Mutating an antibody Fv against the OCT domain of Obg

The target was the OCT domain of GTPase Obg from Fervidobacterium nodosum.

Target sequence: LVLPDRVDIKILKNDKGEFIVESEYIKSYLEKYKMEAKFMLEDVLDILQKNGLDEKLKKAGAKDGDTVWVEGVDFIFKE

Starting Fv, numbered sequentially along each chain: VH: QVQLVQSGAEVKKPGASVKVSCKASGYTFTDSLINWVRQAPRQGLEWMGMIDADTGNARYAQKFKDRVTMTRDTSTSTVYMELSSLRSEDTAVYYCARDGIFQVFGPLDYWGQGTLVTVSS VL: DIVMTQTPLSLSVTPGQPASISCRSSESLLRRYGFNYLYWYLHKPGQPPQLLIYLASKRASGVPDRFSGSGSGTDFTLKISRVEAEDVGVYYCMQARQYPDTFGGGTKVEIK

Structure prediction before any mutation:
């Protein structure tokens, strides 16, 4: 099973000012293939990066040290 | 509030089968994977397998694959684990536990209260 | 199967003092991007087990910040900075890097 090469990316902010990354295609894929999904965090991150995640976060105002959520996992934005 | 409520304790003889239920509430049942984990007296936790509540597909630990069957009923938001050909070594508390729906990488986030199954001659 | 070894088997702690629990895996739990598929659970008397830490170091929702997880590869540690009476129970590590999920043998934490 393989994630699509192109995915939608939507950037939201929560009340704490943390960034939330959403992708309808990725969410649907993970929900459809639940048993495989637990091994796919890195593949999800790879596809998001390939689809311009860093640029979209910068355009949304993200700076070094800001918290970013992807599918319930938090990261610190760098660069 | 997410809650998993299991059926009551069972006493069985060797060679019999047991079927334990786990009723889910507080979330969309079909979005989840439900795991079964057991703990024998003075032993650690042992994963038995999981079932996709939407599709009914199951994956079993190799140790149990010939004796365990997991099923679900979406109309009652309930999963079942049936263990056959019981032995005294199967005496344990059996837990259901879910994988989170929006934390796909955070397994076993909510657990049922446990069901004691005693296998004795 | 990945074997998980937990030490100590039990811990008796004066209230307000720190506690440290070690978990070792027979194979690396590390994947790309630095994620370790190691989880910590607490089984309090009379309650279902509860998730404390996911991905080795991330606190689950509602878990007090006195709980912290660390480690990478094959060596992991759960620390409680100040043990409280409500922290009594058996702590388990678990790996979910590959099926089957496997657990450590547990560490019983008591107040003395």

All structures and binding effects were predicted by computation; none was measured experimentally.

1. VL Leu55→Trp, in CDR-L2, left predicted binding about the same as in the starting design, which remained the current lead. Both side chains rested against target Val73, so the larger ring found no additional packing partner.

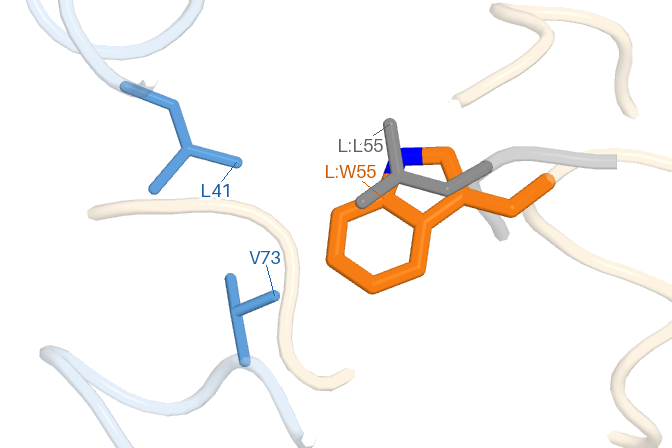
VL Leu55→Trp, with the old side chain in gray, the new one in orange, and target Leu41 and Val73 in blue. Dashes in these pictures mark polar contacts in a single prediction; the discussion ignores those that don't recur across predictions.

2. VH Arg59→Ile, in CDR-H2, performed on a par with the current lead in silico. Arginine and isoleucine each only grazed target Met35, which may explain why exchanging a charge for a hydrophobic group mattered so little.

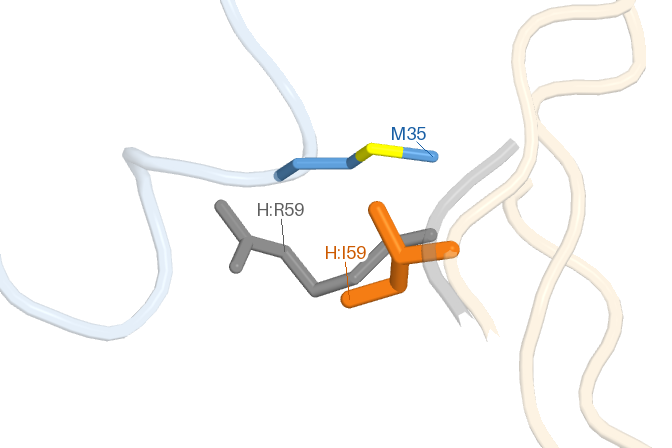
VH Arg59→Ile beside target Met35.

3. VL Phe35→Ser, in CDR-L1, was probably a poorer predicted binder. The phenyl ring had nestled among target Leu41, Glu42, Leu45, Val73 and Phe75, whereas serine scarcely reached this mostly hydrophobic patch. A small polar side chain presumably left it poorly covered.

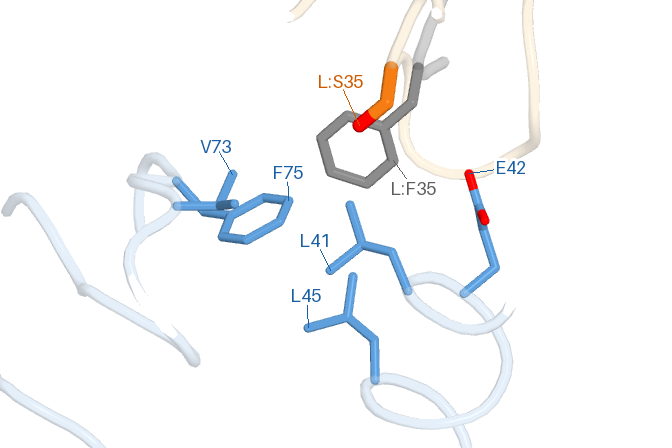
VL Phe35→Ser with target Leu41, Glu42, Leu45, Val73 and Phe75.

4. With VL Arg31→Ser, in CDR-L1, predicted binding was essentially unchanged. Arginine had lain against target Phe39 and Glu42, and serine kept only the latter contact. The long, positive side chain seemed dispensable, even beside a glutamate.

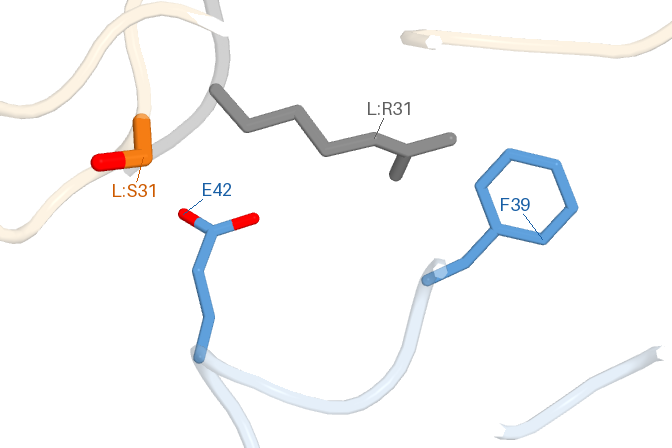
VL Arg31→Ser near target Phe39 and Glu42.

5. VH Gln103→Lys, in CDR-H3, was a comparable predicted binder. Glutamine had brushed target Glu71 and Gly72. Lysine remained at the fringe of Glu71 and formed no salt bridge with it, despite their opposite charges.

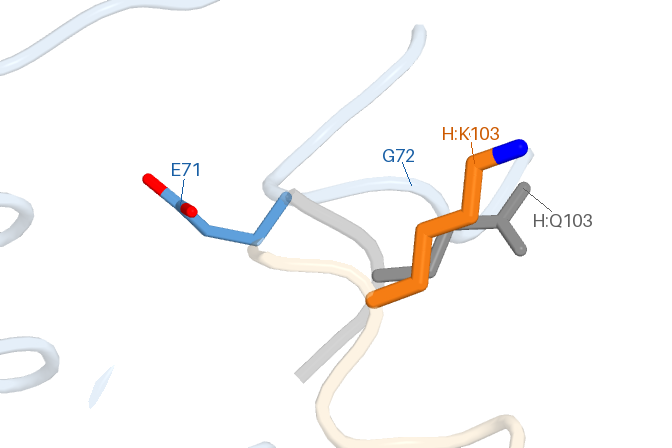
VH Gln103→Lys with target Glu71 and Gly72.

6. The CDR-H3 mutant VH Phe102→Ala matched the current lead in silico. The ring's contact with target Lys27 disappeared, and alanine only skimmed target Glu71 and Gly72. That packing may have been worth little, or been offset by a new hydrogen bond from VH Gln103 to the target Gly72 backbone.

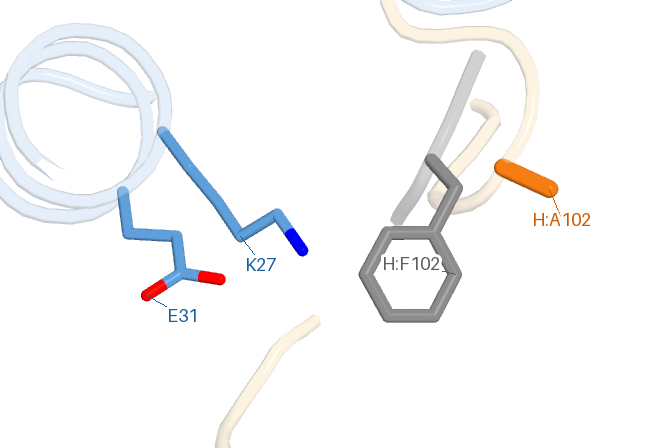
VH Phe102→Ala with target Lys27 and Glu31.

7. VL Lys58→Tyr, in CDR-L2, made little difference to predicted binding. Lysine had formed a salt bridge with target Asp74 and a hydrogen bond to its backbone. Tyrosine hydrogen-bonded to Asp74 instead and kept the packing against target Val73, suggesting that this strand accepted a neutral donor in place of a charge.

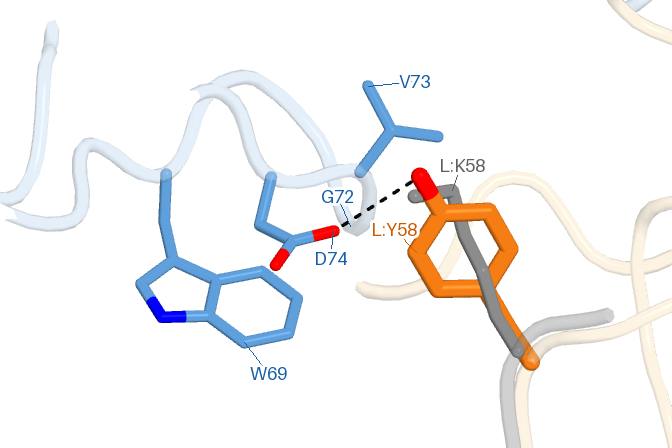
VL Lys58→Tyr with target Trp69, Gly72, Val73 and Asp74.

8. VL Arg31→Asp, in CDR-L1, was a better predicted binder and became the current lead. Aspartate gave up the contact with target Phe39 and sat against target Glu42, normally an unfavorable pairing of like charges. However, neighboring VL Arg32 traded its salt bridge with target Asp43 for one with Glu42, adding a backbone hydrogen bond, while VH Asp99 paired with target Lys38. Since serine had brought no gain, removing arginine seemed insufficient; the carboxylate may have helped to orient VL Arg32.

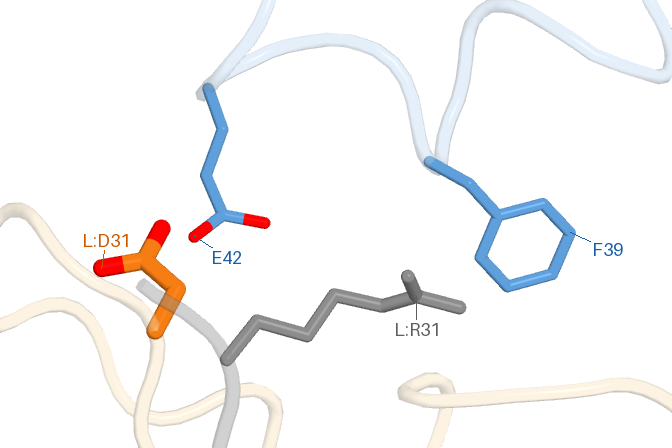
VL Arg31→Asp near target Phe39 and Glu42.

9. After VL Tyr99→Phe, in CDR-L3, predicted binding held steady. The hydrogen bond to the target Met35 backbone went with the hydroxyl, and the ring left target Lys38 while staying on target Phe39. The hydroxyl therefore appeared inessential.

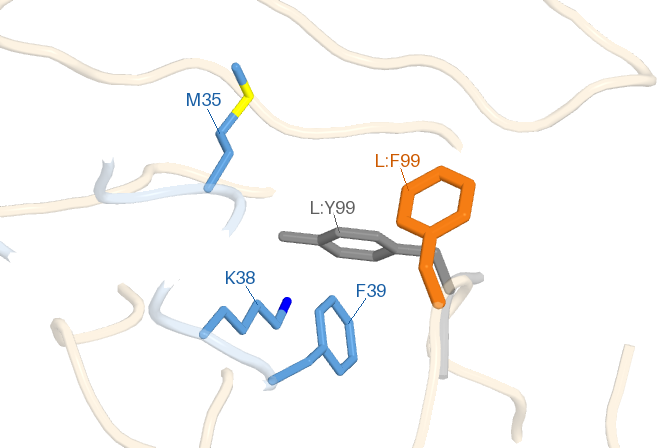
VL Tyr99→Phe with target Met35, Lys38 and Phe39.

10. VH Ala58→Tyr, in CDR-H2, performed about as well as the current lead in silico. Despite its bulk, tyrosine made only the glancing contact with target Met35 that alanine had, consistent with a position at the edge of the interface.

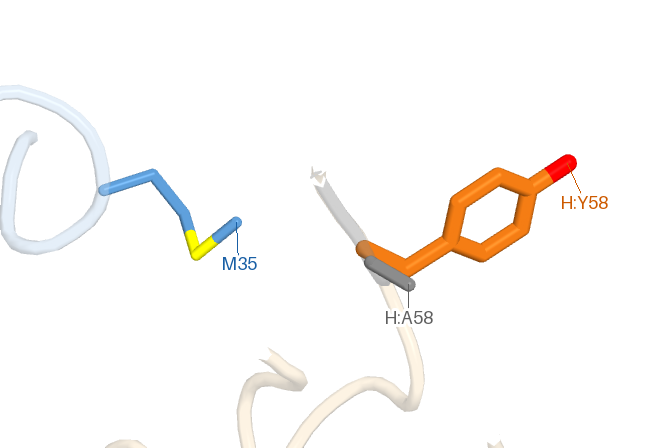
VH Ala58→Tyr beside target Met35.

11. With VL Tyr37→Phe, in CDR-L1, predicted binding was weaker. Phenylalanine packed more closely against target Leu41, but the salt bridge between VH Asp99 and target Lys38 was lost, and VH Asp31 approached the like charge of target Glu31. The tyrosine's original hydrogen bond to target Glu42 was already absent from the current lead, so local contacts did not explain the hydroxyl's value.

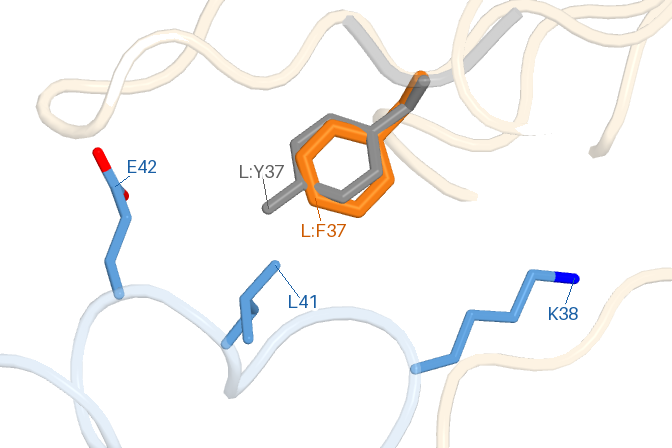
VL Tyr37→Phe with target Lys38, Leu41 and Glu42.

12. VL Tyr99→Trp, in CDR-L3, outperformed the current lead in silico and was carried forward with VL Asp31. Like phenylalanine, tryptophan kept target Phe39 while losing the hydrogen bond to target Met35 and the packing against target Lys38. Its broader ring may have covered Phe39 better, although the contacts alone did not account for the gain.

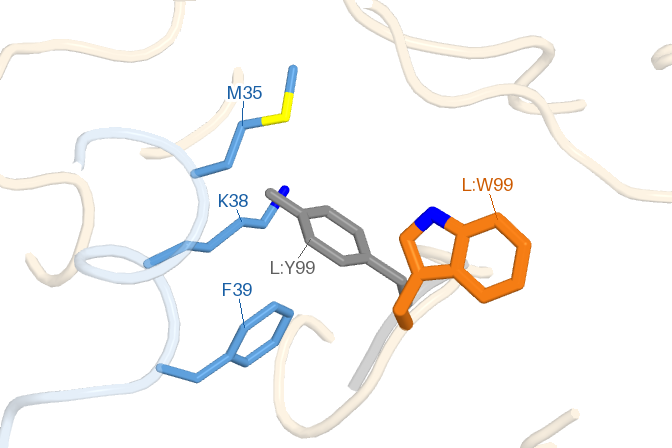
VL Tyr99→Trp with target Met35, Lys38 and Phe39.

13. VL Asp31→Tyr, in CDR-L1, produced a far poorer predicted binder. Tyrosine still lay against target Glu42 and removed the like-charge pairing, but target Lys38 lost its contacts with VH Asp99 and Gln103. Given the earlier results with arginine, serine and aspartate, a rigid, bulky ring may have been hard to accommodate here.

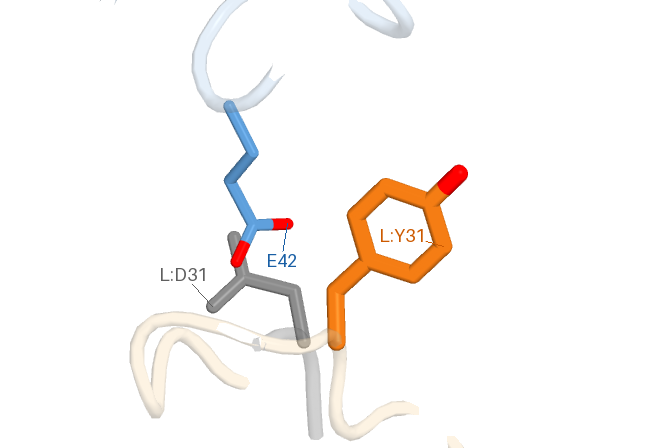
VL Asp31→Tyr beside target Glu42.

14. VH Phe102→Tyr, in CDR-H3, left predicted binding much as it was. In the current lead, phenylalanine lay against target Leu30, Leu41 and Glu71, while tyrosine only brushed Glu71. As with alanine, losing this position's packing had no evident cost.

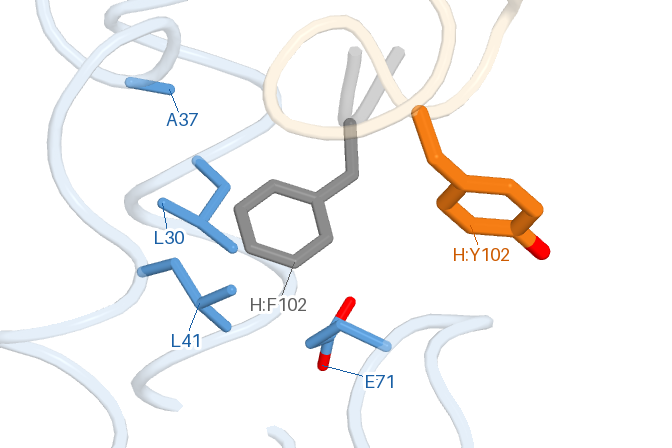
VH Phe102→Tyr with target Leu30, Ala37, Leu41 and Glu71.

15. The CDR-L1 mutant VL Tyr33→Lys underperformed in silico. Tyrosine had covered Glu42, Leu45 and Asp46 on a target helix, hydrogen-bonding to both the side chain and backbone of Asp46. Lysine still reached Glu42 and Leu45, and made a salt bridge to Asp46 and a hydrogen bond to target Gln49. These apparently could not replace the ring's combined packing and bonding, and nearby VL Phe35 also lost target Phe75.

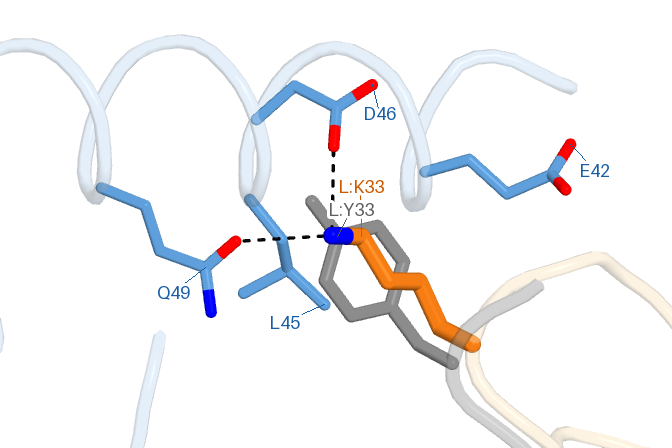
VL Tyr33→Lys with target Glu42, Leu45, Asp46 and Gln49.

16. With VL Gln98→Asn, in CDR-L3, predicted binding became weaker. The mutation shortened the side chain by one methylene, but both amides hardly touched target Phe39. The contacts offered no clear explanation.

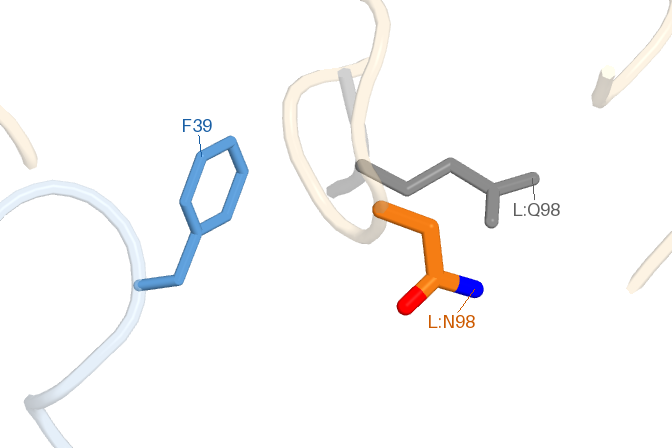
VL Gln98→Asn beside target Phe39.

17. VH Phe105→Ser, in CDR-H3, was a similar predicted binder to the current lead. Although the ring had packed against target Lys38, Met40, Leu41 and Val73 in the starting design, it now merely grazed target Gly72, as did serine. In this pose there was apparently little to lose.

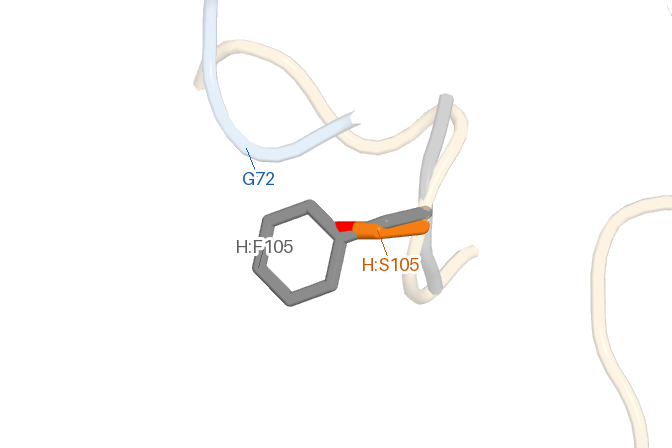
VH Phe105→Ser beside target Gly72.

18. With VL Asp101→Leu, in CDR-L3, predicted binding was far stronger, and the mutant became the current lead. Aspartate's salt bridge with target Lys38 gave way to leucine packing against both Lys38 and target Phe39. VH Asp99 still supplied a counter-charge and now also packed against the lysine. A second acid may thus have been less useful than a nonpolar surface against the lysine's hydrocarbon stem and the adjacent ring.

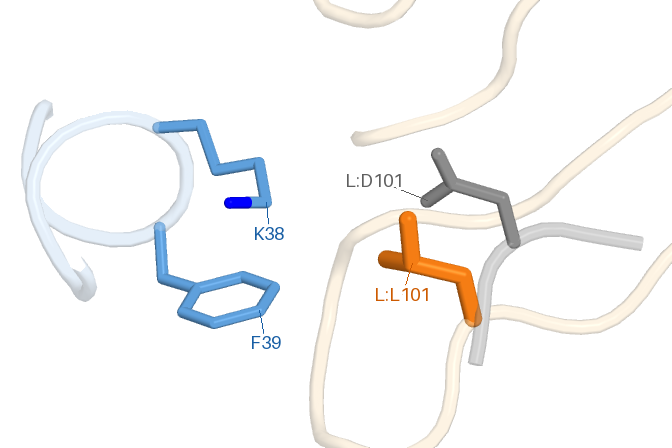
VL Asp101→Leu with target Lys38 and Phe39.

19. VL Arg97→His, in CDR-L3, underperformed the current lead by a wide margin in silico. Arginine had formed a salt bridge with target Glu42, which a shorter, mostly neutral histidine would be unlikely to sustain. The mutant could not be placed reliably on the target, so its contacts remained uncertain.

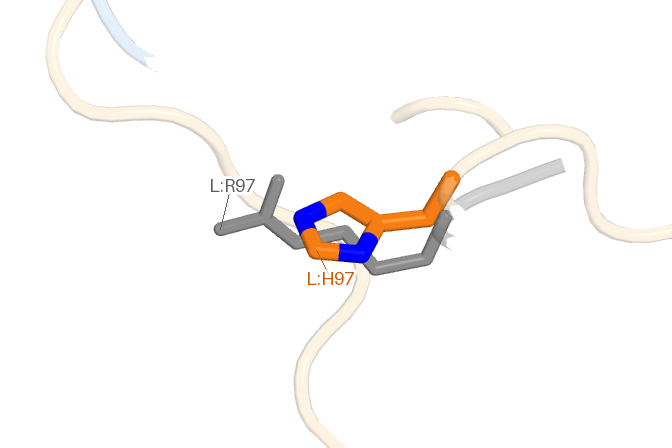
VL Arg97→His, with the old binder superimposed on the new pose and no target residue near enough to draw.

The best design overall carried VL Arg31→Asp/Tyr99→Trp/Asp101→Leu and was a far better predicted binder than the starting Fv, with a confidently modelled interface.

Final sequence: VH: QVQLVQSGAEVKKPGASVKVSCKASGYTFTDSLINWVRQAPRQGLEWMGMIDADTGNARYAQKFKDRVTMTRDTSTSTVYMELSSLRSEDTAVYYCARDGIFQVFGPLDYWGQGTLVTVSS VL: DIVMTQTPLSLSVTPGQPASISCRSSESLLDRYGFNYLYWYLHKPGQPPQLLIYLASKRASGVPDRFSGSGSGTDFTLKISRVEAEDVGVYYCMQARQWPLTFGGGTKVEIK

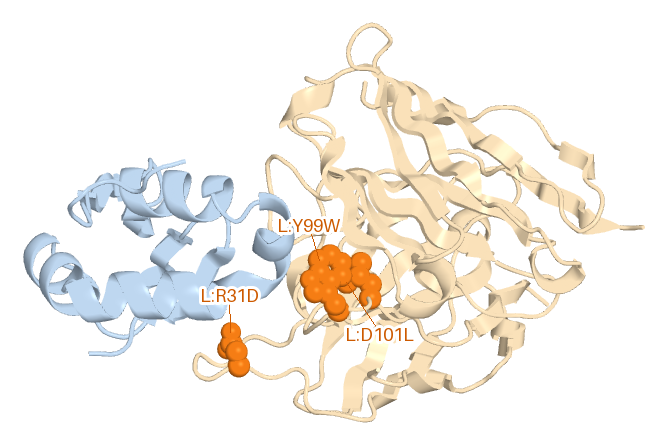
The whole final complex, with the target in pale blue, the binder in pale orange and the mutated side chains as orange spheres.

The predictions favored a binder that covered target Lys38 and Phe39 with large nonpolar side chains: tryptophan at VL 99 and leucine at VL 101, with VH Asp99 balancing the lysine's charge. They also favored aromatics in CDR-L1: tyrosine at VL 33 against target Leu45 and Asp46, tyrosine with its hydroxyl at VL 37, and probably phenylalanine at VL 35 over target Leu41, Leu45, Val73 and Phe75. Around target Glu42, the preferred arrangement had arginines at VL 32 and 97 and a short aspartate at VL 31.

VH Leu33, Met50 and Asp52 met the patch around target Lys34 and Met35 but were never mutated, while the mutations tried in VH and CDR-L2 changed little. The choices to avoid, by these predictions, were tyrosine at VL 31, lysine at VL 33, phenylalanine at VL 37, histidine at VL 97, asparagine at VL 98 and probably serine at VL 35. Charge pairing alone was a poor guide, since at both VL 33 and VL 101 a well-packed neutral side chain outperformed a salt bridge in silico.